Biochemist: The target is a Streptomyces protein containing a 4-oxalocrotonate tautomerase domain: MPHFTMRVDEAVLDGTTEPFLQTALTDAVGSVFGPELRALAAVDLIGLPAHRRSVGGKAAEGPYPVVVLSLREGAYHLPHLPDAPARLVAAIGEAVGKVLGARAREQLVITLEGVPEGRSGIAGKLV

The starting nanobody, numbered sequentially, is: QVQLVESGGGLVQPGGSLRLSCVASGFTFGFGLSNWFRQAPGKEREFVAGVSGDGGLTYYADSVKGRFTVSRDDAKNTVYLQMNSLKPEDTGVYYCKRFDSTTFRSLWGQGTQVTVSS

Backbone model:
């Protein structure tokens, strides 16, 4: 199951912006892996107040979004999608830019995490 | 200081049309997501329509799909809501909300009244 965690300045998450971020990030997965994996994508949005965020020891300026996508490692190594990591980074950047604009896209940090085989659990069972 | 001002509301008969405008005044480097909301008396504010920062994505509440069209003109700092086939249930105050890319805060306009009555 693809899982996004997005951290951003909490002022961004005003009760009306969240559906657009959730849809845009979900569509980014679909644009690379197709509709079946899109349907399984989950998105958690986490707002942080400015005084709890720093870069280089100084308070972060701007929305400063940080996006982590967690997939099974094998998803990054599909023979028919050799450029999947690069496409995901580009698609996530476009998704953030469409909702939050250019400054947020320029500040965006993306991490692609891979979960090894046998290290995911659903309903208390390894899958 | 940037302000959003809605206009184009009024009294209209069922089946009629109105075009709302949301004009930004003051200095900004631009806007991301831009949305219309509405609020009927005694009800909570609800989403109506939205357009992405680049204009490539549009969103509509189910109750307005096929009747309303949202658009943006960045050269004029304006967002539009074309409302066709209006129904009494569309009555309410319509608010513009835009994400300001300079301050990373959402701005709200003061609202414009739309009344659909026979």
């Amino acid at each position: 199951m693809p899982h996004f965690t997005m951290r951003v300045d909490e002022a961004v998450l005003d009760g009306t912006t969240e559906p657009f971020l959730q849809t845009a990030l979900t569509d980014a997965v679909g644009s690379v892996f197709g509709p079946e994996l899109r349907a399984l994508a989950a998105v958690d949005l986490i707002g942080l107040p400015a005084h709890r965020r720093s870069v280089g020891g100084k308070a972060a300026e701007g929305p400063y979004p940080v996006v982590v996508l967690s997939l099974r490692e094998g998803a990054y190594h599909l023979p028919h999608l050799p450029d999947a990591p690069a496409r995901l980074v580009a698609a996530i950047g476009e998704a953030v830019g469409k909702v939050l604009g250019a400054r947020a896209r320029e500040q965006l940090v993306i991490t692609l995490e891979g979960v090894p085989e046998g290290r995911s659990g659903i309903a208390g069972k390894l899958v | 200081q940037v302000q959003l001002v809605e206009s184009g509301g009024g009294l209209v008969q069922p089946g009629g049309s109105l075009r709302l405008s949301c004009v930004a005044s003051g200095f900004t480097f631009g806007f991301g997501l831009s949305n219309w909301f509405r609020q009927a008396p005694g009800k909570e504010r609800e989403f109506v329509a939205g357009v992405s920062g680049d204009g490539g994505l549009t969103y509509y509440a189910d109750s307005v799909k096929g009747r309303f069209t949202v658009s943006r003109d960045d050269a004029k700092n304006t967002v539009y809501l074309q409302m066709n086939s209006l129904k009494p249930e569309d009555t309410g105050v319509y608010y513009c909300k835009r994400f300001d890319s300079t301050t990373f805060r959402s701005l709200w306009g003061q609202g414009t009244q739309v009344t659909v009555s026979s």

Where does it sit?

Structural biologist: Mainly against the target helices bearing Phe20 and Lys98, with CDR3 reaching toward Asp9 and Asp14. Every structure and outcome here is computed, not measured.

Biochemist: The first step is L33E. In CDR1, Leu33 packs against target Phe20 and Val99 and shares a backbone hydrogen bond with Val99. Is the variant predicted to bind more strongly?

Structural biologist: No, far more weakly, so Leu33 stays. No reliable pose emerges, probably because burying a carboxylate against nonpolar residues is costly.

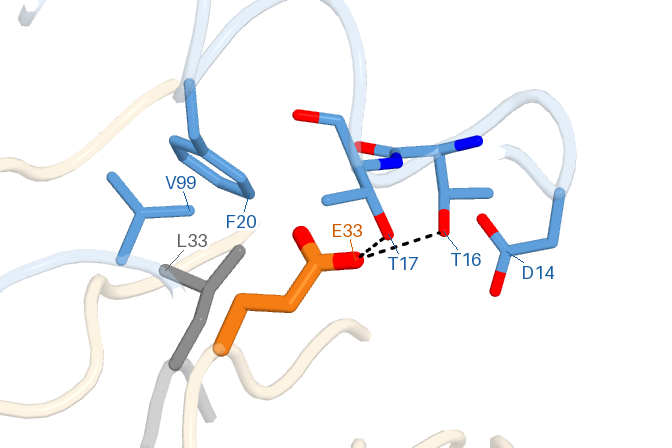
L33E near target Phe20 and Val99, with the old side chain gray, the new orange and target residues blue. Throughout, dashed lines are the polar contacts of just the one model drawn; the description keeps to bonds found in a majority of the models.

Biochemist: In CDR3, Phe99 touches target Val12 and Leu100. What does F99I do to the modelled complex?

Structural biologist: It strengthens it and is kept. Ile99 retains only Leu100, while binder Leu33 gains target Thr17, and Thr16 exchanges binder Lys97 for Asn35 and Phe47. The smaller side chain may let the surrounding surface settle better.

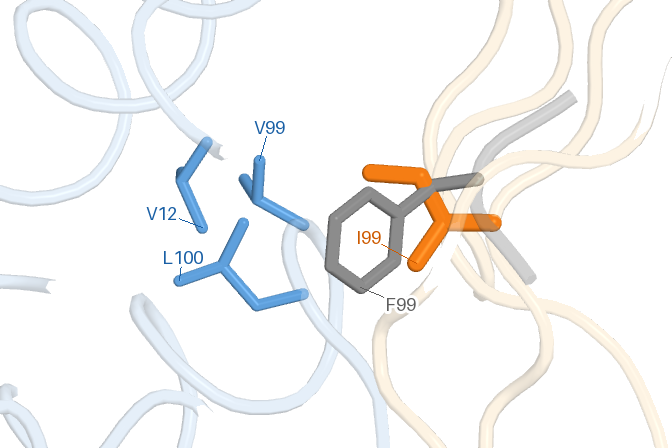
F99I beside target Val12, Val99 and Leu100.

Biochemist: Asn35 in CDR1 now hydrogen-bonds to target Thr16. Is N35S expected to increase affinity?

Structural biologist: Yes, and F99I/N35S becomes the best design so far. Ser35 makes no lasting target contact, so the contacts don't explain the gain.

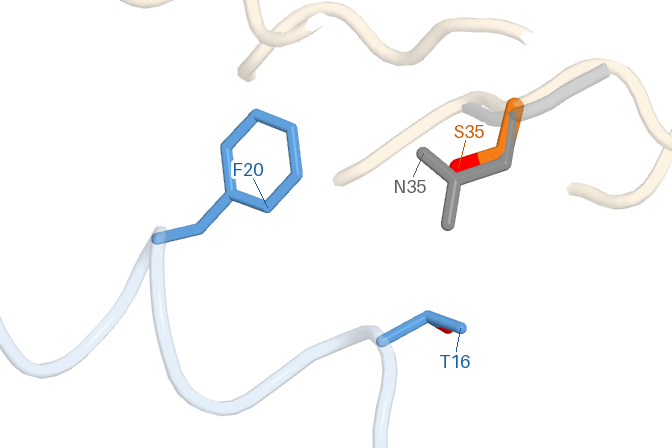
N35S with target Thr16 and Phe20.

Biochemist: Ser52 in CDR2 rests against target Lys98. Is S52G a stronger binder in the model?

Structural biologist: No, much weaker, and it is dropped. Gly52 only grazes target Lys98 and Val99. The pose shifts, bringing binder Phe31 onto the target but breaking Leu33's backbone hydrogen bond. Serine may help hold the loop in register.

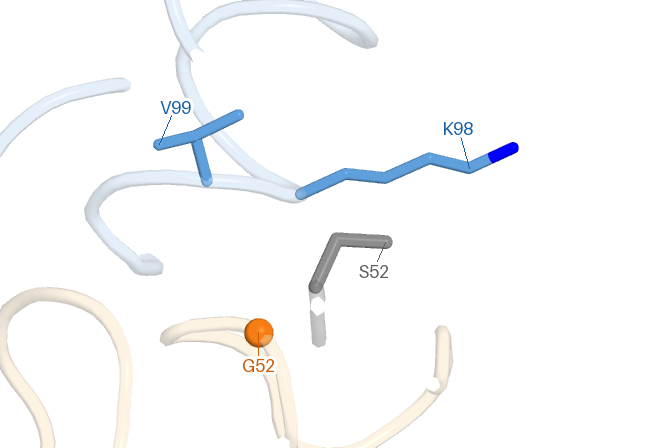
S52G beside target Lys98 and Val99.

Biochemist: Next is D54E/F104R. Asp54 in CDR2 forms a salt bridge with target Lys98; Phe104 in CDR3 lies against target Asp9, Val12, Gly62 and Pro63. What happens to the complex's predicted strength?

Structural biologist: It falls sharply, with no dependable pose, and neither change is kept. Replacing a well-packed ring with a charge could be costly, but the two effects can't be separated.

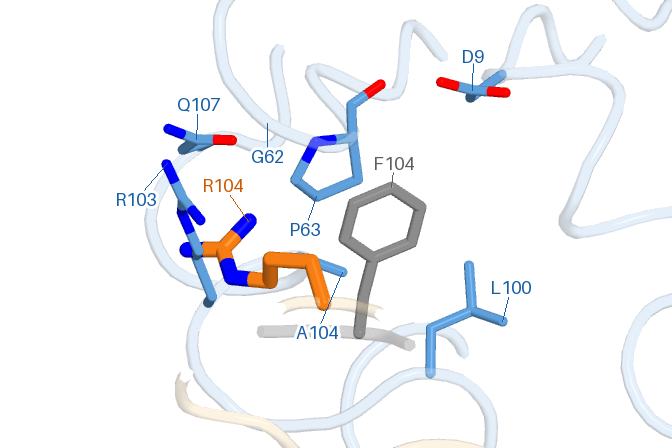
F104R near target Asp9, Gly62 and Pro63, with the variant overlaid on the earlier pose.

Biochemist: Ile99 contacts target Leu100. Should we expect I99R to raise affinity?

Structural biologist: No, a decrease is expected, so isoleucine remains. Arg99 keeps Leu100 and adds a salt bridge to target Asp14 and a hydrogen bond to Thr17. Those may not repay the cost of fitting a long, charged side chain here.

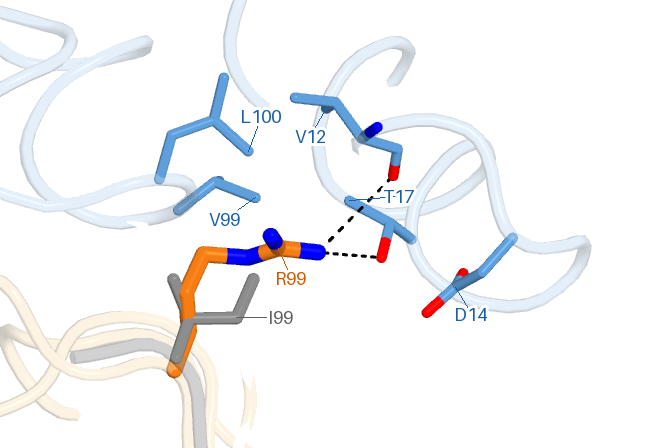
I99R among target Asp14, Thr17 and Leu100.

Biochemist: What about L57I/I99F? Leu57 in CDR2 touches target Phe20, Thr23, Ala24 and Lys98, and Ile99 touches Leu100. Is predicted binding tighter?

Structural biologist: No, far weaker, and both are discarded. Ile57 loses target Lys98, while Phe99 keeps Leu100. Binder Phe104 leaves target Asp9 and Val12 and meets Arg103. The lost packing may matter, but this step can't apportion blame.

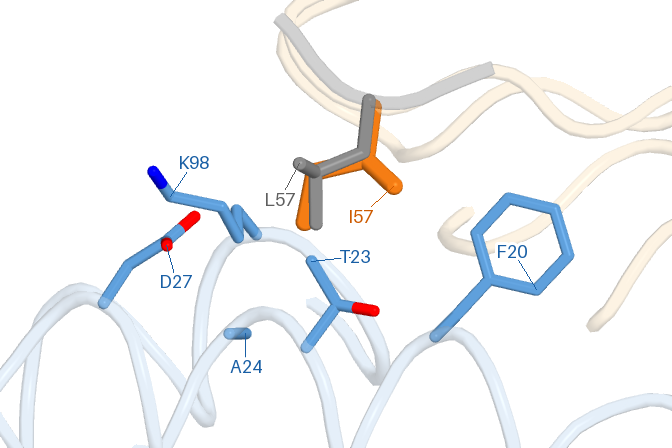
L57I with target Phe20, Thr23, Ala24 and Lys98.

Biochemist: Gly50 in CDR2 just brushes target Phe20. How does G50L affect the computed complex?

Structural biologist: It weakens it greatly, so glycine stays. There is no trustworthy pose; the apparent gap beside Phe20 is probably too small for leucine.

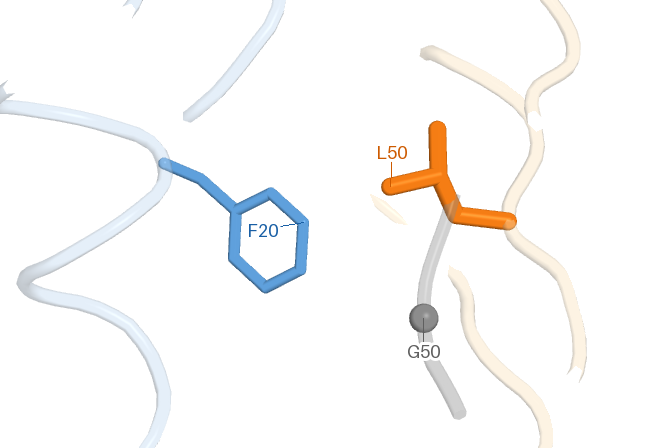
G50L beside target Phe20.

Biochemist: Now G32S/L33E, in CDR1. Gly32 skims target Lys98, Val99 and Gly101; Leu33 packs against Thr17, Phe20 and Val99 and has its backbone bond. Is higher affinity expected?

Structural biologist: No, a large decrease, without a reliable pose, and the pair is set aside. L33E alone did the same to the starting design, so this says little about Ser32.

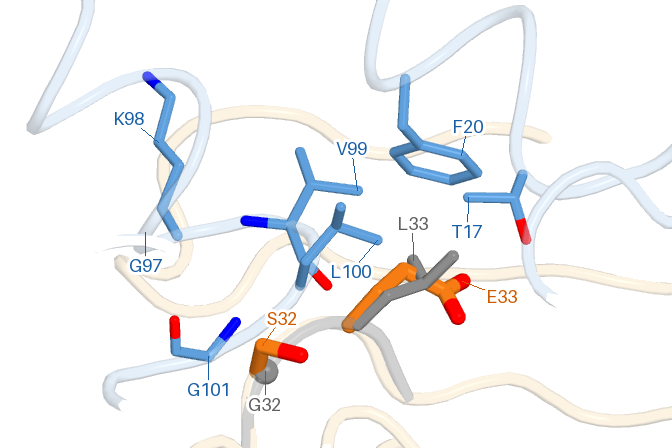
G32S/L33E near target Phe20, Val99 and Gly101, with the variant overlaid on the earlier pose.

Biochemist: L33I puts an isomer in place of that leucine, against target Thr17, Phe20 and Val99. Is it modelled as a stronger binder?

Structural biologist: No, much weaker, with no convincing pose, so Leu33 is retained. Since both glutamate and isoleucine fare badly, shape seems to matter alongside hydrophobicity. Isoleucine branches closer to the backbone, which could disturb the hydrogen bond to Val99.

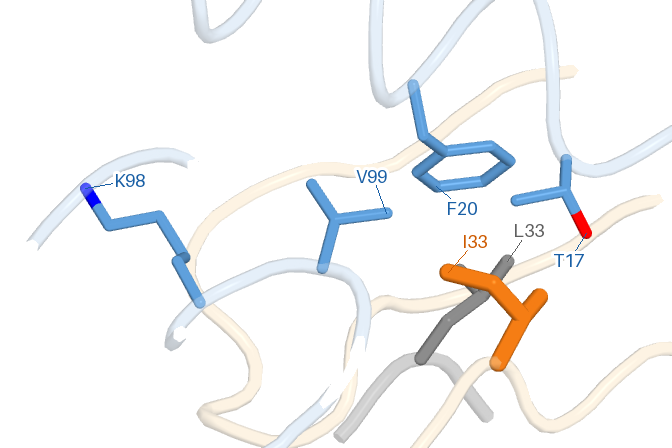
L33I with target Thr17, Phe20 and Val99.

Biochemist: Thr103 in CDR3 makes only glancing contact with target Arg103. What does T103V do to predicted binding?

Structural biologist: It weakens it greatly and isn't adopted. Val103 has no persistent target contact. Elsewhere, binder Leu33 loses target Thr17 and Phe47 loses Thr16, which Lys97 regains. The threonine hydroxyl might support the loop's shape, but the local contacts don't explain so large a loss.

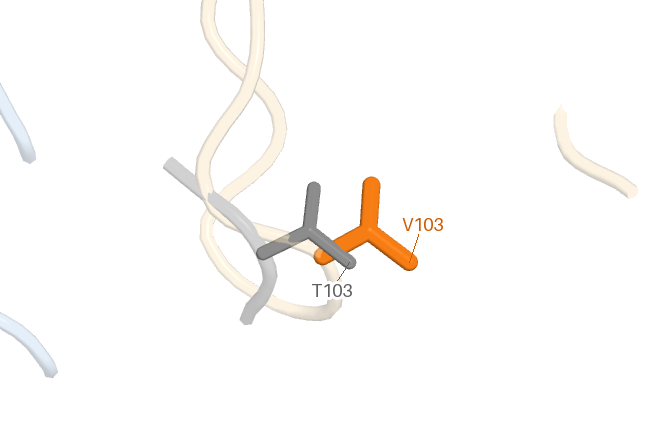
T103V, with the old binder overlaid on the new pose and no target residue near enough to draw.

Biochemist: S52E replaces the serine lying against target Lys98 with an acid. Is an affinity gain expected?

Structural biologist: No, a steep loss, so serine stays. Despite the complementary charge, no credible pose appears. Together with the glycine result, this suggests the position needs a side chain, but a small one.

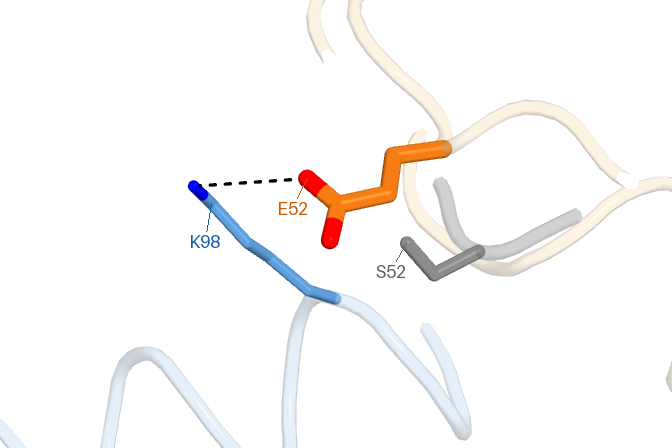
S52E beside target Lys98.

Biochemist: Then I99F alone, replacing the isoleucine on target Leu100. Does the model make it a stronger binder?

Structural biologist: No, far weaker, so Ile99 holds. Phe99 touches target Val12 and Leu100, but binder Leu33, Phe47 and Leu57 lose Thr17, Thr16 and Thr23, respectively. Like arginine, the ring may be too large for the best seating. This change could also account for the L57I/I99F result, leaving Ile57 unjudged.

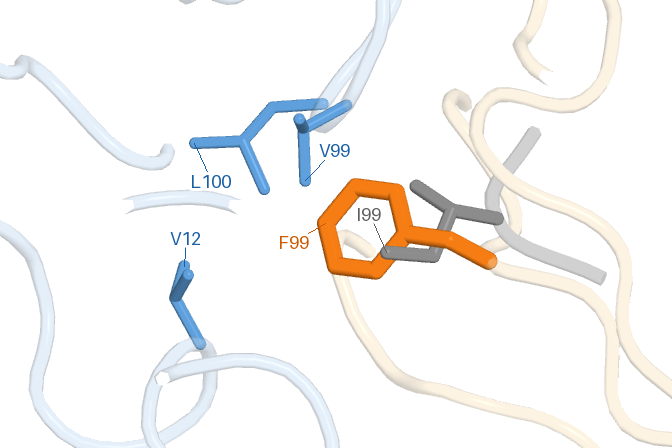
I99F beside target Val12, Val99 and Leu100.

Biochemist: Gly32 lightly touches target Lys98, Val99 and Gly101. What does G32L do to the modelled complex's strength?

Structural biologist: It reduces it drastically and is dropped. No pose is dependable. CDR1 probably runs too close to the helix end to accommodate leucine, or needs glycine's backbone freedom.

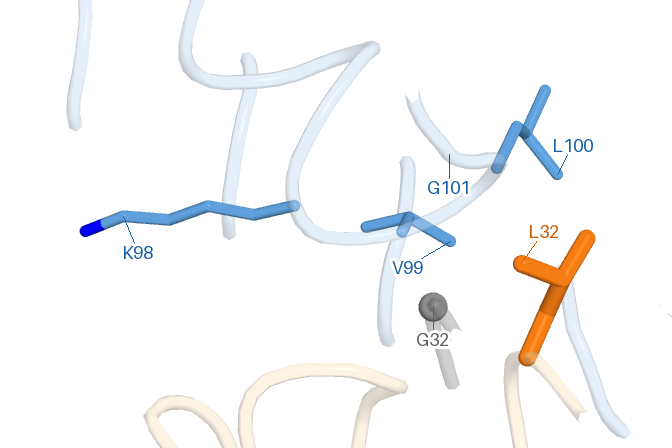
G32L near target Lys98, Val99 and Gly101.

Biochemist: Next is D54R/Y59F, in CDR2. Asp54 pairs with target Lys98. Tyr59 packs against target Pro19, Phe20 and Thr23, hydrogen-bonding to Thr23 and the Pro19 backbone. Is affinity expected to rise?

Structural biologist: Yes, and both changes carry forward. Arg54 forms a salt bridge with target Glu94, although it also approaches the like-charged Arg105. Phe59 keeps the ring packing without the hydrogen bonds. Either the new charge pairing or the less polar ring could help; neither is isolated.

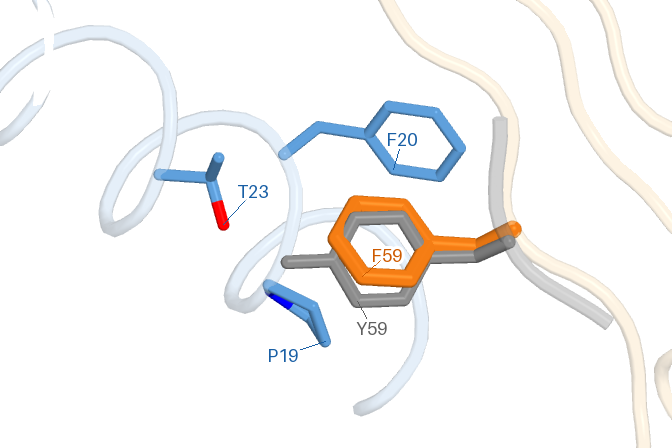
Y59F against target Pro19, Phe20 and Thr23.

Biochemist: Val51 in CDR2 scarcely reaches target Phe20. Is V51W predicted to bind more tightly?

Structural biologist: No, far more weakly, so valine remains. No reliable pose is found. This position usually points into a nanobody's core, where tryptophan could distort CDR2.

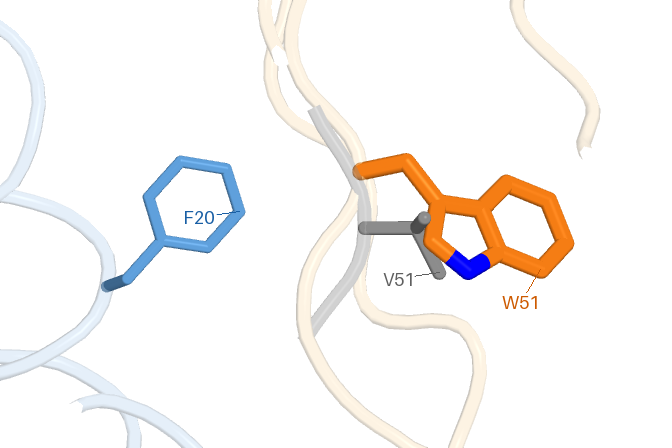
V51W with target Phe20.

Biochemist: Which design is best overall?

Structural biologist: N35S/D54R/Y59F/F99I, predicted to bind far better than the start, with a confidently modelled interface: QVQLVESGGGLVQPGGSLRLSCVASGFTFGFGLSSWFRQAPGKEREFVAGVSGRGGLTFYADSVKGRFTVSRDDAKNTVYLQMNSLKPEDTGVYYCKRIDSTTFRSLWGQGTQVTVSS

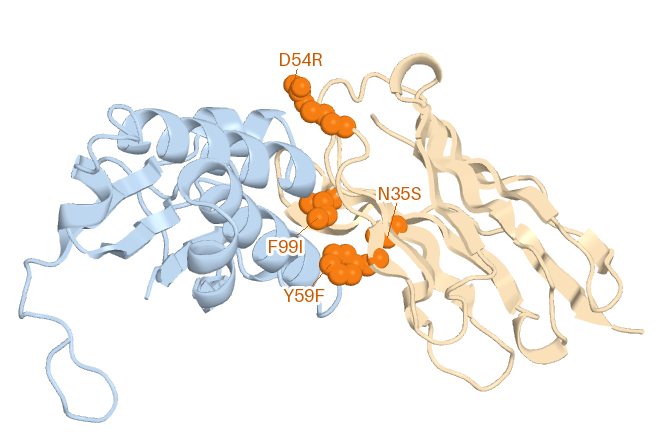
The final complex, with the target pale blue, the binder pale orange and the changed side chains as orange spheres.

Biochemist: So what does this target want from a binder?

Structural biologist: The predictions favor closely fitted nonpolar side chains around target Phe20: leucine at binder position 33, Leu57 and an aromatic ring at 59. Binder Phe37 and Phe47 cover target Thr16, and Phe104 lies across the patch around Val12, Pro63 and Leu100. Backbone hydrogen bonds join binder Gly30, Leu33 and Gly53 to target Ala102, Val99 and Lys98, respectively. Binder Lys97 and Arg54 pair with target Asp14 and Glu94, though Arg54's advantage is seen only together with Phe59.

On the binder, they also favor serine at 35 and 52, isoleucine at 99 and threonine at 103. They argue against bulk at 32, 50 and 51, glutamate at 33 or 52, and even a subtle change of shape at 33. An added salt bridge or hydrogen bond appears to count for less than keeping that snug fit.